# Reading a minibinder interface on a bacterial CRM domain protein

The starting design was an 83-residue minibinder that rested its first and third helices against its target, a bacterial CRM domain-containing protein.

Target sequence: MLDSKSRSFLTGLASTIPAGIHLGKQGPTEALAVQLATLLERHELVKLKFVDFKDDKKTIAADLSVATASELVRVIGNMAIFYKKNPDPDKRTIRLP

Starting binder sequence: SDPDFVPKEGETEAERAIRRAKRRLAKMAMRLLEEGGSPAALAEAREIVREGEEVVAKYGPDNLLLFRIGNLRRVIAMEEAKQ

The two are predicted to dock like this:
Amino acid sequence: MLDSKSRSFLTGLASTIPAGIHLGKQGPTEALAVQLATLLERHELVKLKFVDFKDDKKTIAADLSVATASELVRVIGNMAIFYKKNPDPDKRTIRLP
Amino acid sequence: SDPDFVPKEGETEAERAIRRAKRRLAKMAMRLLEEGGSPAALAEAREIVREGEEVVAKYGPDNLLLFRIGNLRRVIAMEEAKQ
Repeated sequence: MLDSKSRSFLTGLASTIPAGIHLGKQGPTEALAVQLATLLERHELVKLKFVDFKDDKKTIAADLSVATASELVRVIGNMAIFYKKNPDPDKRTIRLP
Repeated sequence: SDPDFVPKEGETEAERAIRRAKRRLAKMAMRLLEEGGSPAALAEAREIVREGEEVVAKYGPDNLLLFRIGNLRRVIAMEEAKQ
């Protein structure tokens, strides 16, 4: 869904923000997915930190993008970057190139 | 049935069944999101959910397997709601 230009742009934006959500030893849970979805609705771009499950980061990040109906922008280091444009055009804060 | 699925050295029957179910659930969820929920695709997705549930029943719960079963159910419901 996202092209490479958009992925690079969003990765650059994400480098300036702290992780808004952490994934710990319980792994991905419904509560974590709801928390991530809520942050995406408010901010459109969210960074998640893996505190645990570091051998499974890419696959778990993909699972969370499915659960939240969001785009997985990139997994880098112990971080996963998620993007979901707000369905209401008036609430969008990020303009893709 | 899945040509890219390769057994791991030293893996038990239970571990292999759980890993295979996890892989199939995730791939089907992504396929529905990318290609949409035709009746045939939704029928296949429901079968994959049922197979994952059978793995849980036979070998016990696994946190990620349970999460992926819920994920695919959610995607199925979303696609059905578009009708």

From binder helix 1, Met30 and Leu33 leaned on target Val66. From helix 3, Phe67 lay among target Pro28, Thr29, Glu30, Ala33, Asp63 and Ala67. Binder Arg68 and Arg74 formed salt bridges with target Asp63 and Glu30, respectively, and binder Asn71 hydrogen-bonded to the backbone of target Asp63. All structures and binding outcomes here were predicted, and none was measured.

## 1. p.Leu64Gln

The helix 3 mutation p.Leu64Gln was expected to reduce affinity. Binder Leu64 had only brushed target Pro28 and Asp63, and glutamine just grazed target Ile60 and Asp63. A polar amide probably suited the nonpolar proline and isoleucine less well. The starting design remained the running best.

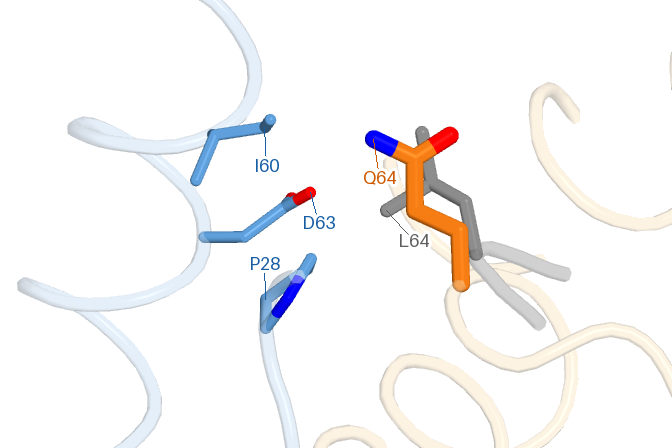
Close-up of p.Leu64Gln, with the old side chain in gray, the new one in orange, and target Pro28, Ile60 and Asp63 in blue. These views use one predicted model apiece and draw its polar contacts as dashes; some don't hold up in repeat predictions, and the text doesn't count them.

## 2. p.Ala17Glu/p.Ala29Met

Together, p.Ala17Glu/p.Ala29Met in helix 1 were expected to enhance affinity, and this candidate became the running best. Binder position 17 had no lasting target contact before or after. Binder Met29 settled against target Val66, which alanine had scarcely reached, while binder Asn71 lost its own contact with that valine. The longer nonpolar side chain offered a plausible explanation, but neither mutation was tested alone.

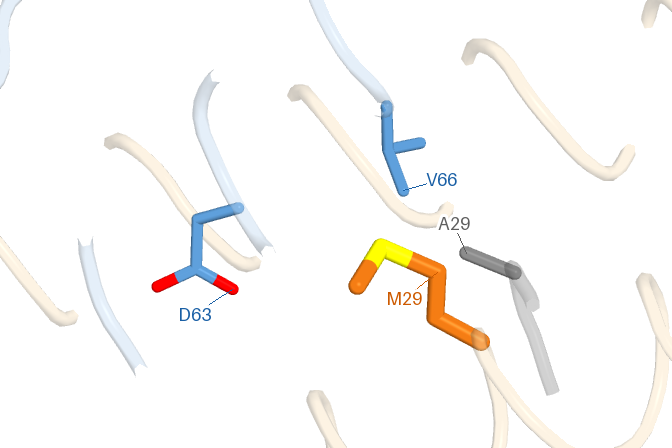
The p.Ala29Met mutation beside target Asp63 and Val66.

## 3. p.Asn71Ile

Reduced affinity was predicted for p.Asn71Ile, which was set aside. Isoleucine lay against target Val66 and Ala67, but its hydrocarbon side chain could not replace asparagine's hydrogen bond to the target Asp63 backbone. Binder Asn63 and Phe67 also lost packing against target Gln26 and Ala67, respectively. The new nonpolar contact apparently did not repay these losses.

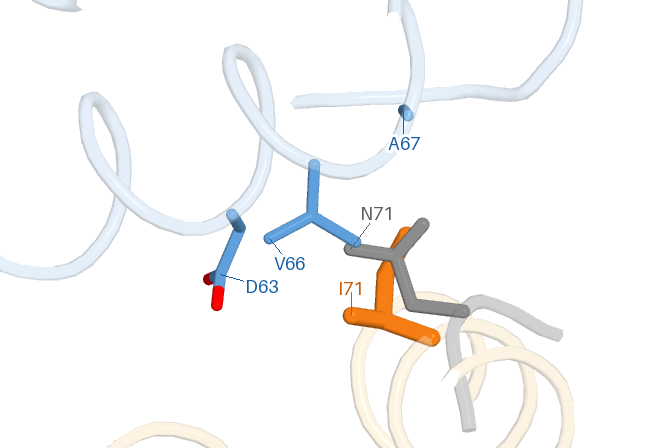
The p.Asn71Ile mutation with target Asp63, Val66 and Ala67.

## 4. p.Leu33Ile/p.Arg74Trp

The candidate p.Leu33Ile/p.Arg74Trp was expected to reduce affinity greatly and was dropped. Isoleucine, which branches closer to the backbone than leucine, hardly reached target Val66. Tryptophan found no stable partner, forfeiting arginine's salt bridge to target Glu30 and its contact with target Ala67. With both helices affected, the cost could not be apportioned.

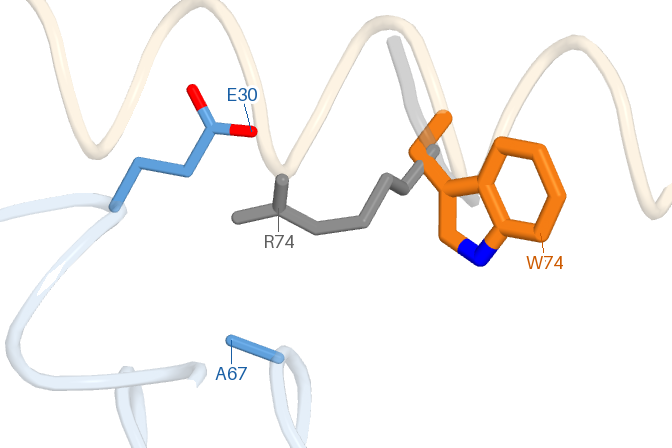
A view of p.Arg74Trp with target Glu30 and Ala67.

## 5. p.Leu64Trp/p.Arg68Asn

A large reduction in predicted affinity ruled out p.Leu64Trp/p.Arg68Asn. In the running best, binder Leu64 rested on target Pro28 and Ile60, while binder Arg68 hydrogen-bonded to target Thr59 and paired with target Asp63. The candidate could not be placed reliably on the target, so its contacts were unknown. Tryptophan's bulk, the lost positive charge or both may have been responsible.

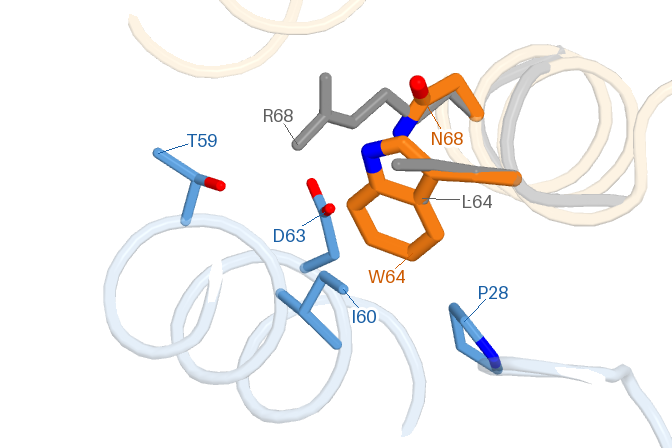
The p.Leu64Trp/p.Arg68Asn candidate laid onto the earlier design's pose, with target Pro28, Thr59, Ile60 and Asp63.

## 6. p.Gly70Ala

With p.Gly70Ala, expected affinity was essentially unchanged, and the running best stood. Glycine had made no persistent target contact from this spot in helix 3, and alanine merely skimmed target Glu30. The added methyl group seemed to be tolerated without contributing much.

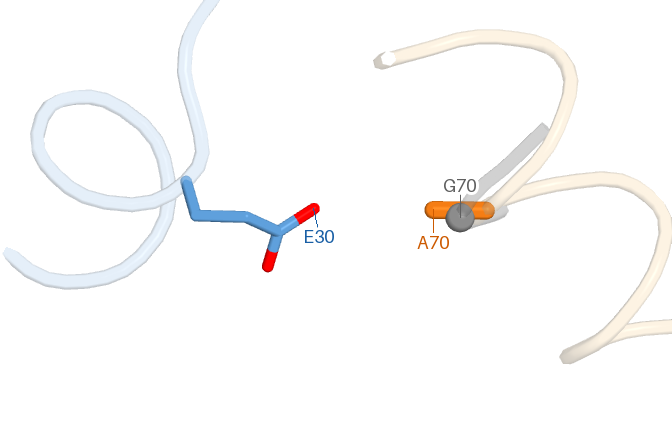
The p.Gly70Ala mutation near target Glu30.

## 7. p.Arg74Asn

The mutation p.Arg74Asn was expected to reduce affinity and was not kept. Short, neutral asparagine retained neither the salt bridge to target Glu30 nor the packing against target Ala67. This single change suggested that arginine's reach and charge mattered in their own right.

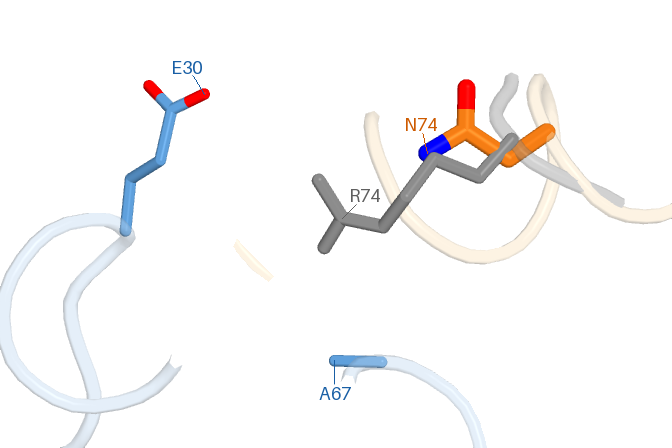
Close-up of p.Arg74Asn with target Glu30 and Ala67.

## 8. p.Lys27Arg

Predicted affinity held about level with p.Lys27Arg, so lysine stayed. Neither side chain engaged the target consistently from this helix 1 position, and the swap preserved the positive charge. Binder Asn71 regained contact with target Val66, without evident benefit.

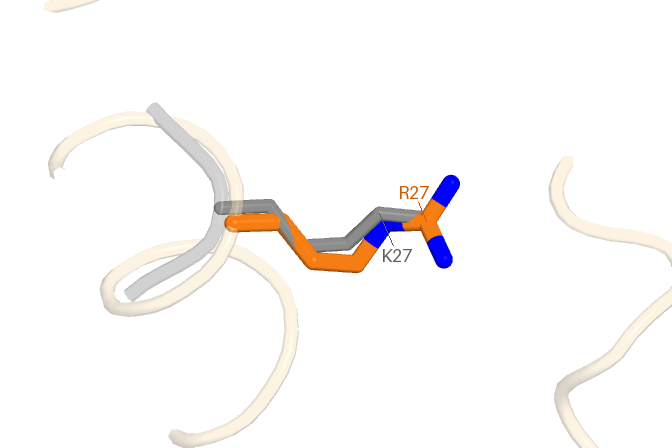
The p.Lys27Arg mutation, with no target residue close enough to be drawn.

## 9. p.Leu33Ala

Shortening a helix 1 side chain through p.Leu33Ala was expected to reduce affinity, and leucine was retained. Alanine no longer reached target Val66, and binder Met29, one helical turn away, lost that contact too. Leucine may therefore have both covered the valine and helped position its neighbor.

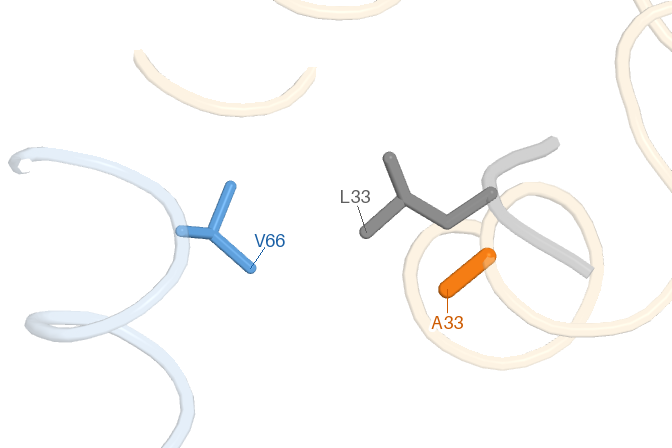
The p.Leu33Ala mutation opposite target Val66.

## 10. p.Phe67Thr/p.Asn71Phe

The pair p.Phe67Thr/p.Asn71Phe was expected to reduce affinity sharply and was discarded. It removed both the ring that lay between the target's Pro28 loop and Asp63 helix and the amide that bonded to that helix's backbone. No dependable model of the complex emerged. A phenylalanine one turn farther along apparently could not compensate, although the two effects were not separated.

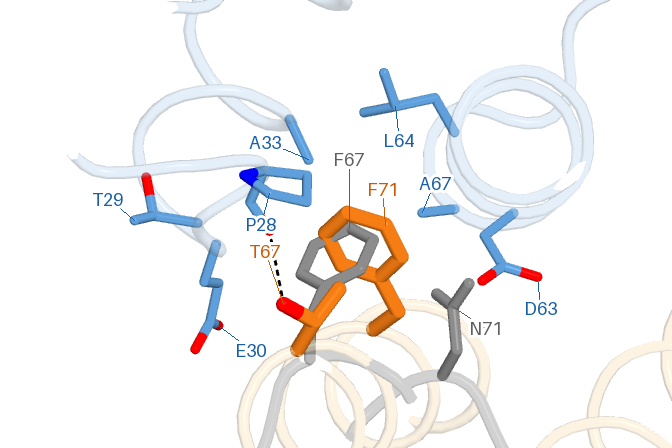
The p.Phe67Thr/p.Asn71Phe pair with target Pro28, Thr29, Glu30, Ala33, Asp63, Leu64 and Ala67.

## 11. p.Phe67Asn

For p.Phe67Asn, the prediction was greatly reduced affinity, leaving the running best in place. Binder Phe67 had nestled against target Pro28, Ala33, Leu64, Ala67 and their polar neighbors, whereas the asparagine candidate had no trustworthy bound arrangement. A small polar group presumably could not fill that space, which pointed to the ring as an anchor.

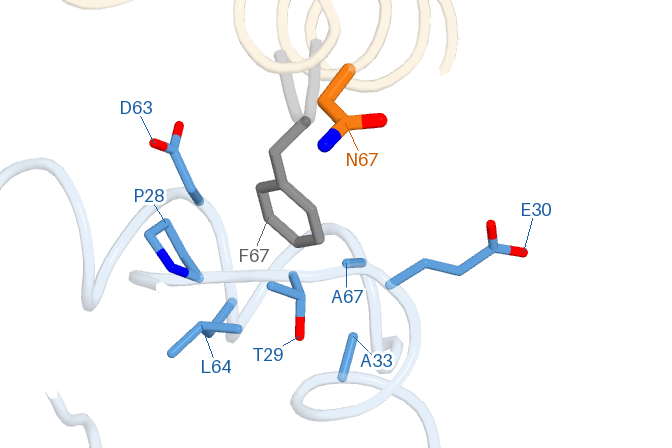
The p.Phe67Asn mutation among target Pro28, Thr29, Glu30, Ala33, Asp63, Leu64 and Ala67.

## 12. p.Leu64Phe

The mutation p.Leu64Phe was expected to enhance affinity greatly and joined the running best. Phenylalanine kept leucine's contacts with target Pro28 and Ile60 and also reached target Phe53. Its flat ring probably filled this hydrophobic patch more fully, consistent with glutamine's poorer showing. Elsewhere, binder Met29 moved from target Val66 to target Ala62 and Asp63, binder Met30 met target Ala62, and binder Asn63 let go of target Gln26.

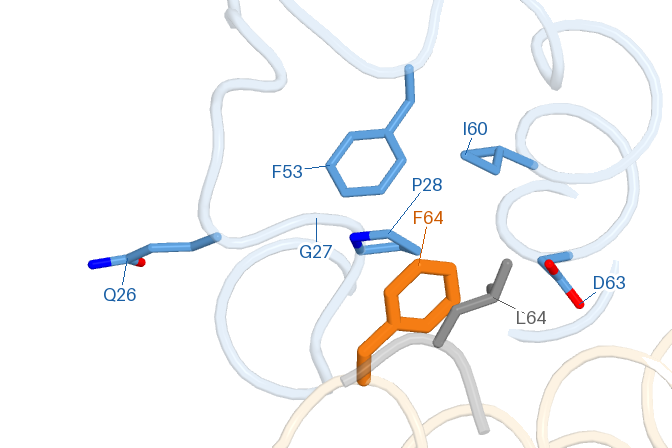
A view of p.Leu64Phe with target Gln26, Gly27, Pro28, Phe53, Ile60 and Asp63.

## 13. p.Leu33Phe

Against the new running best, p.Leu33Phe was expected to reduce affinity severely and was rejected. The ring failed to keep leucine's contact with target Val66, and binder Met29 and Met30 came away from the target helix around Ala62. Taken with the alanine result, this suggested a need for leucine's particular size and shape.

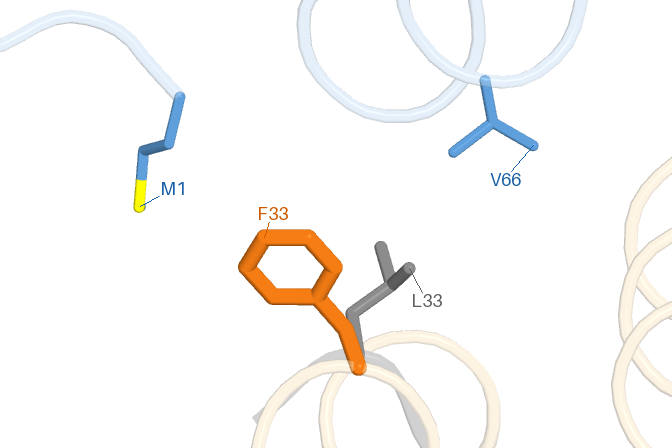
The p.Leu33Phe mutation with target Met1 and Val66.

## 14. p.Arg68Gln

Predicted affinity fell steeply with p.Arg68Gln, which was not carried forward. Arginine had lain along target Asp63 and formed a salt bridge with it, but neutral glutamine made only glancing contact with target Thr59 and Asp63. Binder Met29 and Met30 also lost packing. Gains elsewhere, at target Gln26 and Asp56, seemingly could not offset these losses.

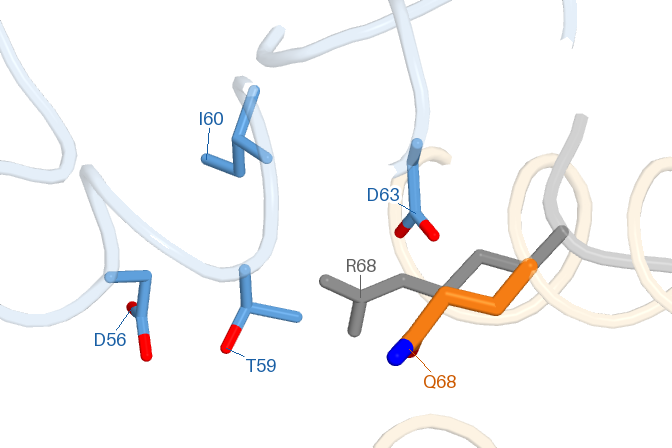
Close-up of p.Arg68Gln with target Asp56, Thr59, Ile60 and Asp63.

## 15. p.Arg68Lys

The candidate p.Arg68Lys was also expected to reduce affinity greatly, so arginine stayed. Lysine preserved the salt bridge to target Asp63 but not the packing against it, and binder Men30 lost touch with target Ala62. Charge alone thus appeared insufficient, and arginine's broad, flat guanidinium group may have supplied a fit that lysine could not.

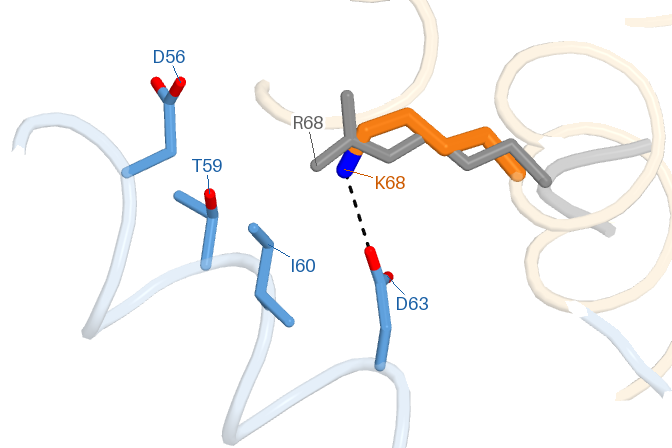
The p.Arg68Lys mutation beside target Asp56, Thr59, Ile60 and Asp63.

## 16. p.Ala26Tyr

In helix 1, p.Ala26Tyr was expected to enhance affinity, making this candidate the running best. Alanine had only grazed target Thr59, whereas tyrosine spread across target Thr59, Ala62 and Asp63, probably covering that partly polar surface better. Binder Met29 and Met30 gave up their contacts there, with Met29 returning to target Val66. Binder Asn63 regained its hydrogen bond to the target Gln26 backbone, and binder Phe64 reached target Asp56.

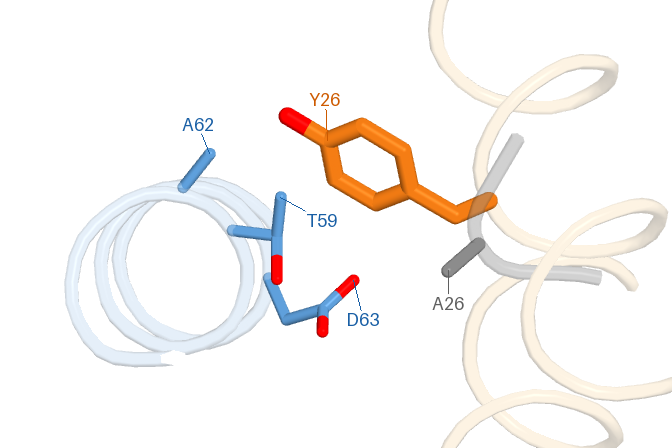
The p.Ala26Tyr mutation with target Thr59, Ala62 and Asp63.

## What the target wanted from a binder

The overall best design carried p.Ala17Glu/p.Ala26Tyr/p.Ala29Met/p.Leu64Phe. Its interface was modelled with confidence, and its predicted affinity was far above that of the start.

Final binder sequence: SDPDFVPKEGETEAEREIRRAKRRLYKMMMRLLEEGGSPAALAEAREIVREGEEVVAKYGPDNFLLFRIGNLRRVIAMEEAKQ

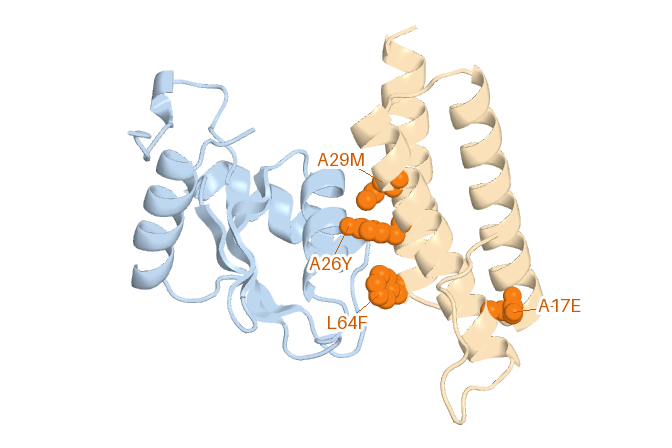
The whole final complex, with the target in pale blue, the binder in pale orange and the side chains that differ from the start as orange spheres.

The predictions favored an aromatic core on binder helix 3, with Phe67 between the target's Pro28 loop and Asp63 helix, and Phe64 against target Pro28, Phe53 and Ile60. Around it they favored specific polar partners: binder Arg68 for target Asp63, binder Arg74 for target Glu30, and binder Asn71 for the target backbone.

On binder helix 1, they favored tyrosine at 26 and leucine at 33, although Leu33 was not among the final model's main contacts. Binder Met29 covered target Val66, but its benefit was never separated from that of binder Glu17. The modest changes at binder positions 27 and 70 made little difference.

On these predictions, the binder changes to avoid were polar amides at 64 or 67, alanine or phenylalanine at 33, and loss of the hydrogen bond at 71 or the salt bridge at 74. At 68, every replacement tried for arginine was disfavored, even one that kept its charge.